# Antibody Fv variants against ferrous iron transport protein A

Target, ferrous iron transport protein A: MKNLREAKIGETVTVVKLRGEGAVKRRIMDMGLTKGATVYIRKVAPLGDPIEVTVRGYELSLRKADAELIDVE

Starting Fv, numbered sequentially along each chain: VH: QVQLLQSGAELVRPGASVTLSCKASGYTSTGSPRHWVKQTPVRGLDWIGAFLPYLGKQASNQKVKGRAILTADKSSSTAYMELRSLTSEDSAVYYCTRFLGGETRPVWGTGTTVTVSS VL: DVLMTQTPLSLPVSLGGQASISCRSSQSFPNKALLAQLEWYLQKPGQSPKLLIYKASNRFSGVPDRFSGSGSGTDFTLKISRVETEDLGVYYCFQSLRSQVTFGGGTKLEIK

Predicted structure:
Amino acid sequence: MKNLREAKIGETVTVVKLRGEGAVKRRIMDMGLTKGATVYIRKVAPLGDPIEVTVRGYELSLRKADAELIDVE
Amino acid sequence: QVQLLQSGAELVRPGASVTLSCKASGYTSTGSPRHWVKQTPVRGLDWIGAFLPYLGKQASNQKVKGRAILTADKSSSTAYMELRSLTSEDSAVYYCTRFLGGETRPVWGTGTTVTVSS
Amino acid sequence: DVLMTQTPLSLPVSLGGQASISCRSSQSFPNKALLAQLEWYLQKPGQSPKLLIYKASNRFSGVPDRFSGSGSGTDFTLKISRVETEDLGVYYCFQSLRSQVTFGGGTKLEIK
Repeated sequence: MKNLREAKIGETVTVVKLRGEGAVKRRIMDMGLTKGATVYIRKVAPLGDPIEVTVRGYELSLRKADAELIDVE
Repeated sequence: QVQLLQSGAELVRPGASVTLSCKASGYTSTGSPRHWVKQTPVRGLDWIGAFLPYLGKQASNQKVKGRAILTADKSSSTAYMELRSLTSEDSAVYYCTRFLGGETRPVWGTGTTVTVSS
Repeated sequence: DVLMTQTPLSLPVSLGGQASISCRSSQSFPNKALLAQLEWYLQKPGQSPKLLIYKASNRFSGVPDRFSGSGSGTDFTLKISRVETEDLGVYYCFQSLRSQVTFGGGTKLEIK
């Protein structure tokens, strides 16, 4: 199963599920990274962290640790 | 149970500014983006932009760049849109919405009518 | 900028009849990205827009099965079988591919 950190620049993926618990999971969901949401990988920083994605017209910068909690297809 | 409560109708003169508010009720995270959408009979629905409270920044349609300032008040769960340098083309109904996509049910406010007339 | 062109602008139908609404994107994308972001909304008179279809063909919870979405590439269709009075209103397609968020111009469904 692939997570959002493993997605490549220019790829568009769909969120399958969120891992994690409590406040971290709630924050990720609040950003719009919920089941069925579409995410476009816009940029990845030189060290692979953070990754920049587009979700529903706005851009997010995600830490590697948060991206690893987001299963995608 | 979540509602987005929008401020009341506005009648303003050309050249002025207006600020619209959108308060979340029935508990929702203050971190969720609030989107703003303009509606006119001729053009239908036009996305204006969104404000991302956890990043403190906005995304905007290029057509309103520099005129629409989107913000939020973290303590009151209220989003704001200021429209500057109003013209008659800004007369419209303005919705705020939380529409995250996928299987999450969208929540739309009831809209605020702005009338720009001399 | 991605433009979404809806046709027709006005669609008169008979009760119990079938309606077909077209939405065309100005840009073609080589993967299924647009399909994943294509939605259909209905705004009934005096109400806020309501989601009918997400991901081009998925009916949202509570939407009757007489609504169906389809399409690929740049061309998408919403079909409504057995039209009822509660189906009247303005239909919008919607896309949020990348950082471009666009609604179609709307299609007013009305009874002949």

All structures and binding changes described here were predicted by computation rather than measured.

## Glutamate in place of light Gln37

Light Gln37, in CDR-L1, packed against Thr38 on a target strand. With glutamate there, the variant ranked lower than its parent, the starting design. Glu37 kept the packing, but heavy Trp47 left target Gly57 and light Tyr41 lost its hydrogen bond to target Arg56. The new charge found no partner, which may explain the cost.

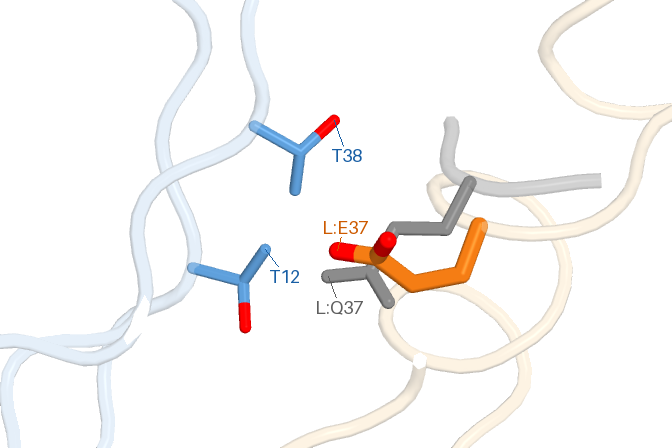
Glutamate in place of light Gln37 near target Thr12 and Thr38, with the old side chain gray, the new one orange and target residues blue. The close-ups each come from a single predicted structure, whose polar contacts are dashed; only those that persist from model to model count as bonds in the text.

## Arginine in place of heavy Leu100

Heavy Leu100, in CDR-H3, grazed target Met29, Gly32, Ala37 and Arg56. Arginine was computed to be strongly unfavorable, and the variant could not be docked reliably. A long, positive side chain probably fitted poorly so near target Arg56.

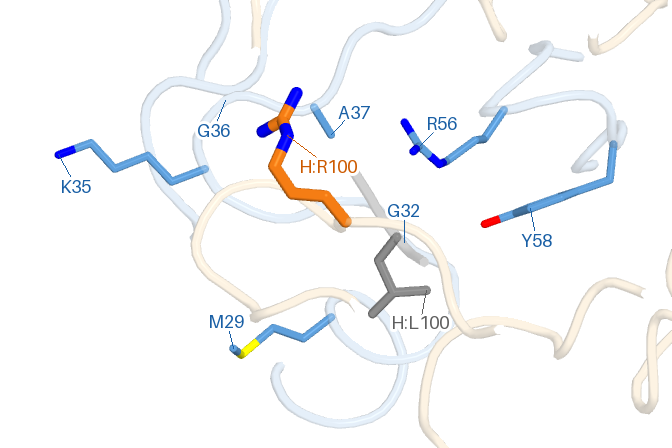
Arginine in place of heavy Leu100, laid onto the parent's pose, with target Met29, Lys35 and Arg56 among the residues drawn.

## Phenylalanine in place of heavy Leu55

In CDR-H2, heavy Leu55 rested on target Leu60. Phenylalanine left predicted binding essentially unchanged, and the parent was kept. The ring also reached target Met31 and Ser61, while heavy Trp47 lost target Gly57. There seemed to be room here, but little reward for hydrophobic bulk alone.

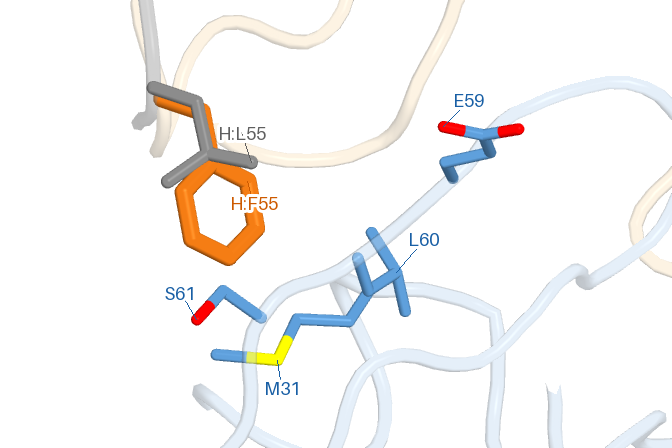
Phenylalanine in place of heavy Leu55, beside target Met31, Glu59, Leu60 and Ser61.

## Aspartate in place of heavy Tyr27

Heavy Tyr27, in CDR-H1, made only glancing contact with target Arg26. The aspartate variant ranked far lower, with no dependable binding mode. So faint a contact did not explain the loss; the tyrosine may instead have supported the shape of its own loop.

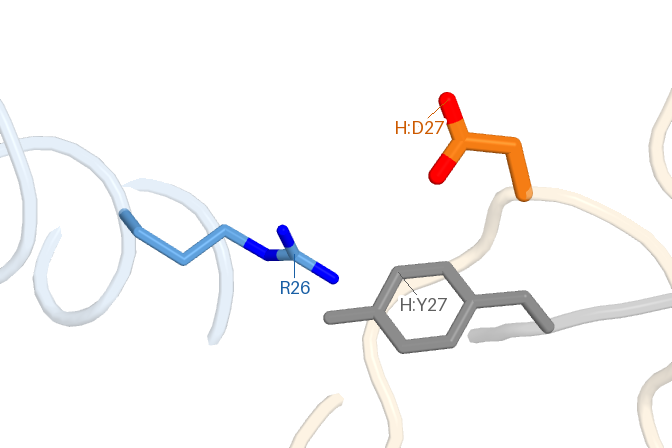
Aspartate in place of heavy Tyr27, near target Arg26.

## Glutamine in place of light Arg98

Light Arg98, in CDR-L3, packed against target Tyr40 and hydrogen-bonded to it. Predicted binding was reduced with glutamine. The packing survived, but that hydrogen bond disappeared, as did the one from light Tyr41 to target Arg56. Heavy Tyr54 gained contact with target Asp30, apparently too little to compensate.

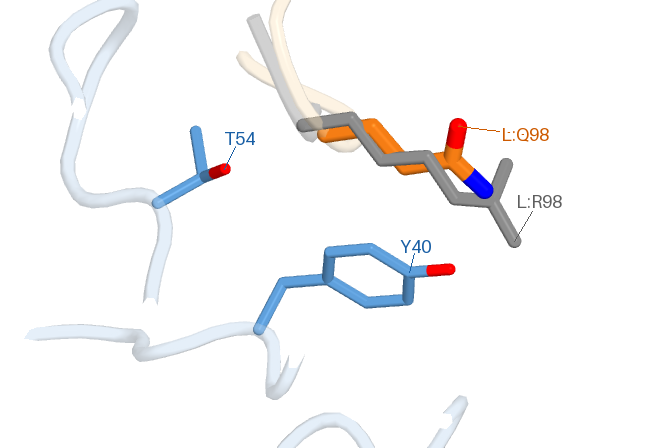
Glutamine in place of light Arg98, with target Tyr40 and Thr54.

## Tyrosine in place of heavy Ser32

Heavy Ser32, in CDR-H1, lightly brushed Asp30 on the target helix. Tyrosine sharply reduced predicted binding, and the model found no convincing placement for the Fv. The ring was probably too large for the space beside the helix.

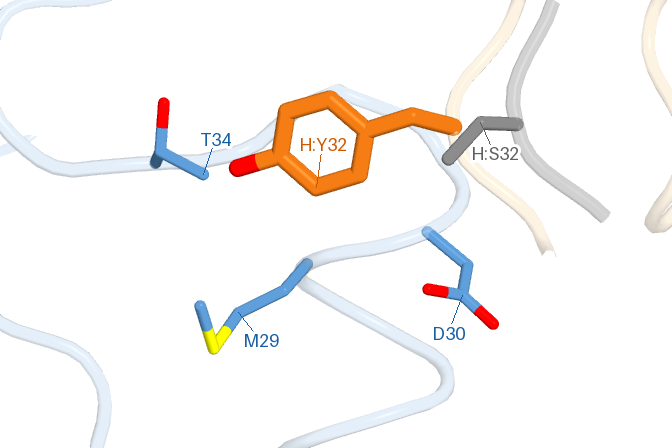
Tyrosine in place of heavy Ser32, near target Met29, Asp30 and Thr34.

## Valine in place of heavy Leu100

This mutation shortened the CDR-H3 leucine that skimmed target Met29, Gly32, Ala37 and Arg56. It was computed to be unfavorable. The pose shifted: Val100 packed against target Gly36 and Ala37 and formed a main-chain hydrogen bond with target Thr38. Heavy Pro33 and Lys74 gained contacts, while heavy Trp47 and Glu103 lost some. Given the arginine result too, leucine's size and shape may have helped seat the Fv.

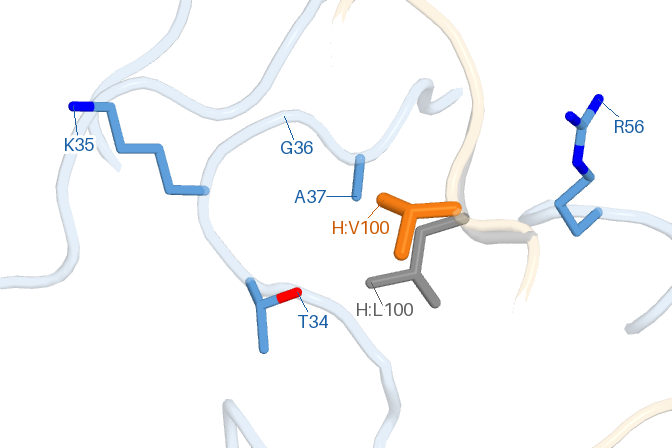
Valine in place of heavy Leu100, with the parent laid onto the variant's pose, near target Thr34, Lys35, Gly36, Ala37 and Arg56.

## Glutamine in place of heavy Leu55

Here a polar side chain replaced the CDR-H2 leucine lying against target Leu60. Predicted binding improved, and this variant became the parent. Gln55 retained the packing and hydrogen-bonded to the backbone of target Ser61. Heavy Leu52 also gained target Leu60, and heavy Tyr54 gained target Asp30. The amide probably satisfied an exposed backbone group on the strand, which neither leucine nor phenylalanine side chains could do.

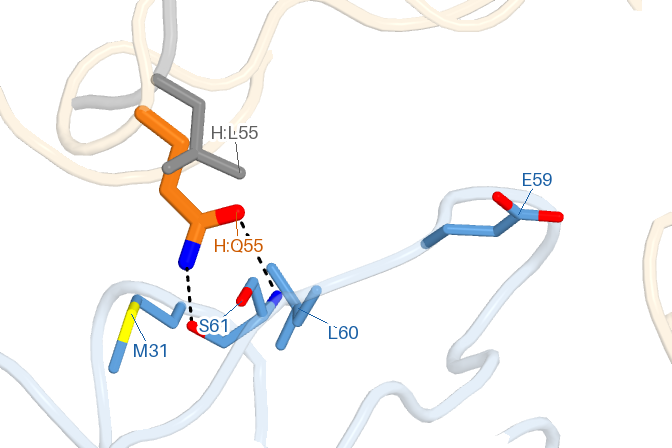
Glutamine in place of heavy Leu55, beside target Met31, Glu59, Leu60 and Ser61.

## Valine in place of heavy Pro33

Heavy Pro33, in CDR-H1, packed against target Tyr58. The valine variant ranked higher and was carried forward along with heavy Gln55. Val33 kept target Tyr58, added target Met31 and formed a main-chain hydrogen bond with target Asp30. Proline lacks a backbone NH, so supplying one probably helped. Heavy Ser29 lost its packing on target Asp30, and light Ala36 its hydrogen bond to target Thr38.

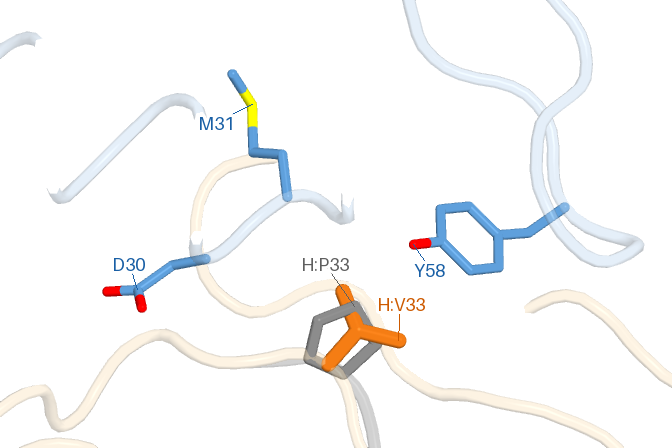
Valine in place of heavy Pro33, with target Asp30, Met31 and Tyr58.

## Glutamate in place of light Gln37, with heavy Val33 and Gln55

Light Gln37 still lay against target Thr38 in the new parent. With glutamate, predicted binding was about the same, so the mutation was not kept. Glu37 now hydrogen-bonded to target Thr38 and formed a salt bridge with target Arg56, and light Lys55 and Ser96 gained hydrogen bonds. However, heavy Glu103 and Thr104 released target Lys35 and Thr34, perhaps cancelling those gains.

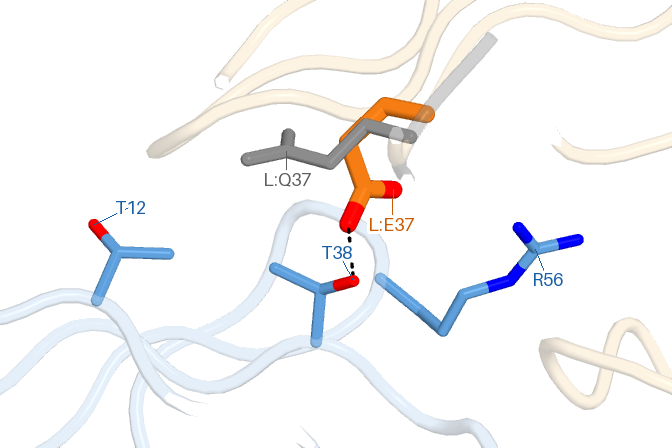
Glutamate in place of light Gln37, near target Thr12, Thr38 and Arg56.

## Glutamine in place of light Glu39

Light Glu39, in CDR-L1, formed a salt bridge with target Arg56. The glutamine variant ranked about level with the parent, which was retained. Gln39 had no persistent target contact, and heavy Glu103 and light Phe94 also lost contacts. New ones may have compensated: heavy Gly31 and Arg98 engaged target Asp30, and heavy Phe99 met target Thr34.

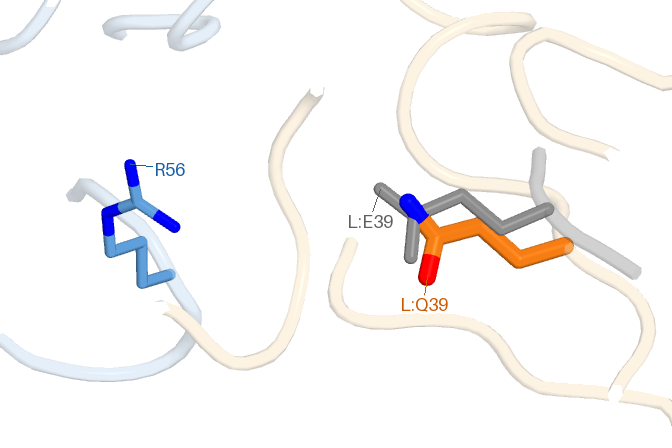
Glutamine in place of light Glu39, with target Arg56.

## Asparagine in place of light Glu39

The same partner of target Arg56 was exchanged for a shorter amide. This was computed to be highly unfavorable. Asn39 also lacked a lasting target contact. Heavy Tyr54 and Gly101 gained hydrogen bonds, but heavy Val33 lost target Asp30 and Met31, and heavy Leu52 lost target Leu60. Since glutamine was tolerated, charge alone could not explain this; side-chain length may have helped keep the Fv aligned.

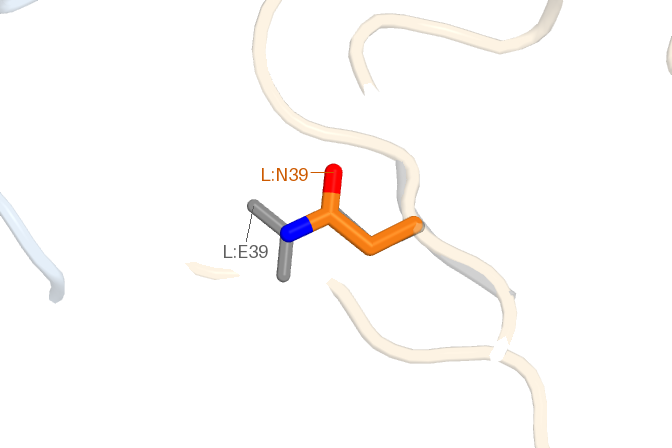
Asparagine in place of light Glu39, with the parent laid onto the variant's pose and no target residue close enough to draw.

## Tyrosine, histidine, tyrosine and glutamate in place of heavy Ser32, Val33, Gln55 and Gly101

Heavy Ser32 grazed target Asp30, while heavy Val33 held target Asp30, Met31 and Tyr58. Heavy Gln55 engaged target Leu60 and Ser61, and heavy Gly101, in CDR-H3, brushed target Thr34 and Arg56. With all four replaced, predicted binding was greatly reduced and no trustworthy complex emerged. Every replacement was larger, suggesting crowding. Tyr32 had been damaging alone, so the others could not be judged individually.

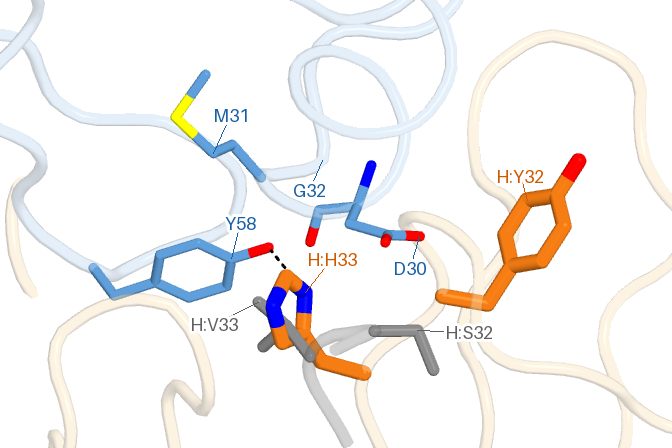
Histidine in place of heavy Val33 and tyrosine in place of heavy Ser32, near target Asp30, Met31, Gly32 and Tyr58.

## Glycine, valine, phenylalanine and glutamate in place of heavy Thr30, Leu52, Thr104 and light Gln37

Heavy Thr30, in CDR-H1, had no consistent target contact, and heavy Leu52, in CDR-H2, packed against target Tyr58 and Leu60. Heavy Thr104, in CDR-H3, hydrogen-bonded to target Thr34, and light Gln37 touched target Thr38. The combination was computed to be favorable and became the parent.

Gly30 stayed clear of the target, Val52 preserved the leucine's contacts, Phe104 packed against target Thr34 and Lys35, and Glu37 added a hydrogen bond to target Thr38. Heavy Gln55 gained target Met31, and heavy Lys57 traded a bond to the backbone of target Glu59 for a salt bridge with target Glu52. Heavy Glu103 again released target Lys35, which Phe104 may have offset, but no single mutation could be credited.

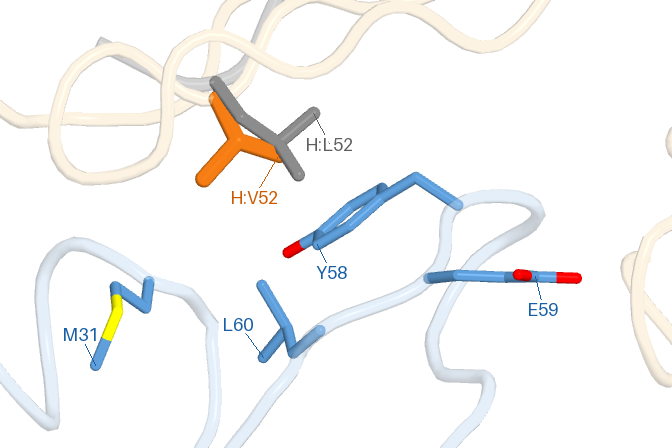
Valine in place of heavy Leu52, with target Met31, Tyr58, Glu59 and Leu60.

## Tryptophan, histidine, asparagine and threonine in place of heavy His35, Gln55, light Ala36 and Ser99

Heavy His35, in CDR-H1, packed against target Arg56 and Tyr58, and heavy Gln55 engaged target Met31, Leu60 and Ser61. Light Ala36, in CDR-L1, lay against target Thr38, while light Ser99, in CDR-L3, skimmed target Thr54 and Gly57. The variant ranked far below the parent.

Trp35 hydrogen-bonded to the backbone of target Arg56 but lost target Tyr58, and His55 kept the bond to target Ser61 but lost target Met31. Asn36 switched to target Thr14, and Thr99 packed against target Thr54. Heavy Phe99 lost its hydrogen bond to target Arg56, heavy Lys57 its salt bridge, and heavy Tyr54 its contact with target Asp30. The tryptophan may have crowded the center, though its effect was not isolated.

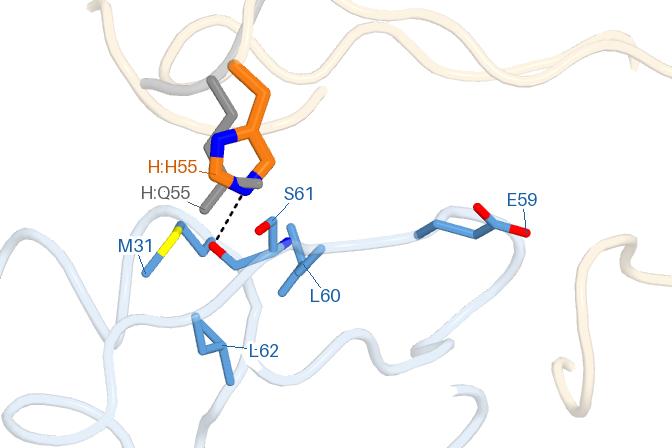
Histidine in place of heavy Gln55, near target Met31, Glu59, Leu60, Ser61 and Leu62.

## Leucine, arginine, valine and glutamine in place of heavy Gly31, Tyr54, Phe104 and light Arg98

Heavy Gly31, in CDR-H1, brushed target Asp30, and heavy Tyr54, in CDR-H2, packed against target Arg27, Asp30 and Met31. Heavy Phe104 covered target Thr34 and Lys35. Light Arg98 lay against target Tyr40 and made a main-chain hydrogen bond with target Gly57. Together, the mutations left predicted binding roughly unchanged, and the parent stayed.

Leu31 packed against target Asp30, and Arg54 added a salt bridge to it while keeping the tyrosine's contacts. Val104 only grazed target Thr34, Gln98 lost the bond to target Gly57, and heavy Gln55 stopped packing against target Ser61. Gains on the helix plausibly balanced the losses elsewhere.

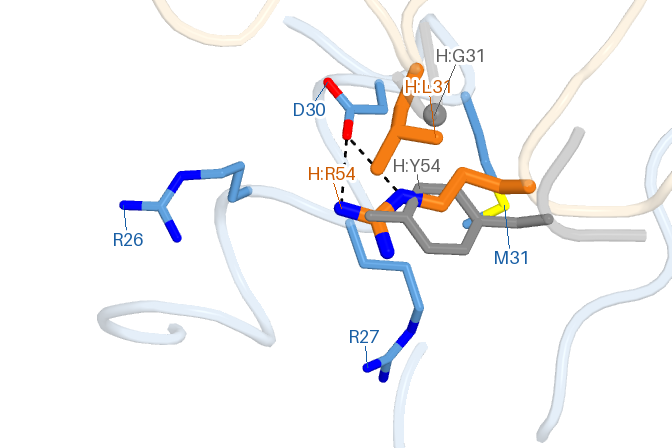
Arginine in place of heavy Tyr54 and leucine in place of heavy Gly31, near target Arg26, Arg27, Asp30 and Met31.

## The resulting Fv

The best design carried heavy Gly30, Val33, Val52, Gln55 and Phe104, plus light Glu37. It ranked far higher than the start, and its interface was predicted with confidence.

Final sequence: VH: QVQLLQSGAELVRPGASVTLSCKASGYTSGGSVRHWVKQTPVRGLDWIGAFVPYQGKQASNQKVKGRAILTADKSSSTAYMELRSLTSEDSAVYYCTRFLGGEFRPVWGTGTTVTVSS VL: DVLMTQTPLSLPVSLGGQASISCRSSQSFPNKALLAELEWYLQKPGQSPKLLIYKASNRFSGVPDRFSGSGSGTDFTLKISRVETEDLGVYYCFQSLRSQVTFGGGTKLEIK

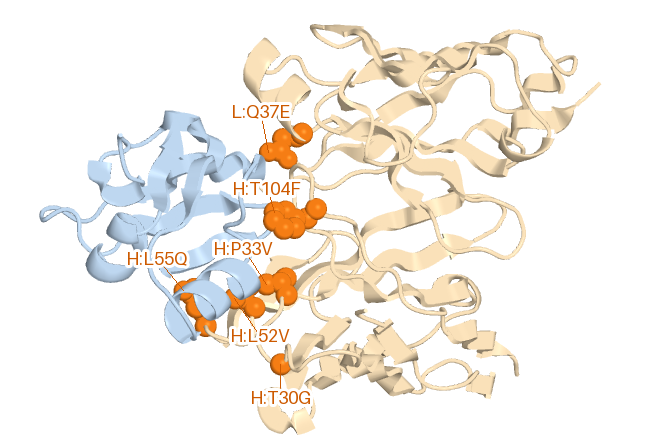
The whole final complex, with the target pale blue, the binder pale orange and side chains that differ from the start as orange spheres.

## What the predictions favored on this target

The heavy chain covered target Asp30, Met31, Tyr58 and Leu60. Here the predictions favored a compact hydrophobic residue with a free backbone NH at heavy 33, and a side chain at heavy 55 that could both pack and hydrogen-bond to the backbone of target Ser61. These were the only gains traced to single mutations. Heavy Val52 and Tyr54 added packing, and heavy Lys57 paired with target Glu52.

Target Arg56 was enclosed by heavy His35 and Phe99 and light Glu39, Phe94 and Ser96. Light 39 accepted glutamate or glutamine, but not the shorter asparagine. Arginine was preferred at light 98, against target Tyr40. Heavy Phe104 on target Thr34 and Lys35, and light Glu37 on target Thr38, were favored only within a combination.

The predictions argued against bulk at heavy 32, aspartate at heavy 27, and arginine or valine at heavy 100. All three starting residues made only faint target contacts, so a light touch was no sign that a position could be changed freely.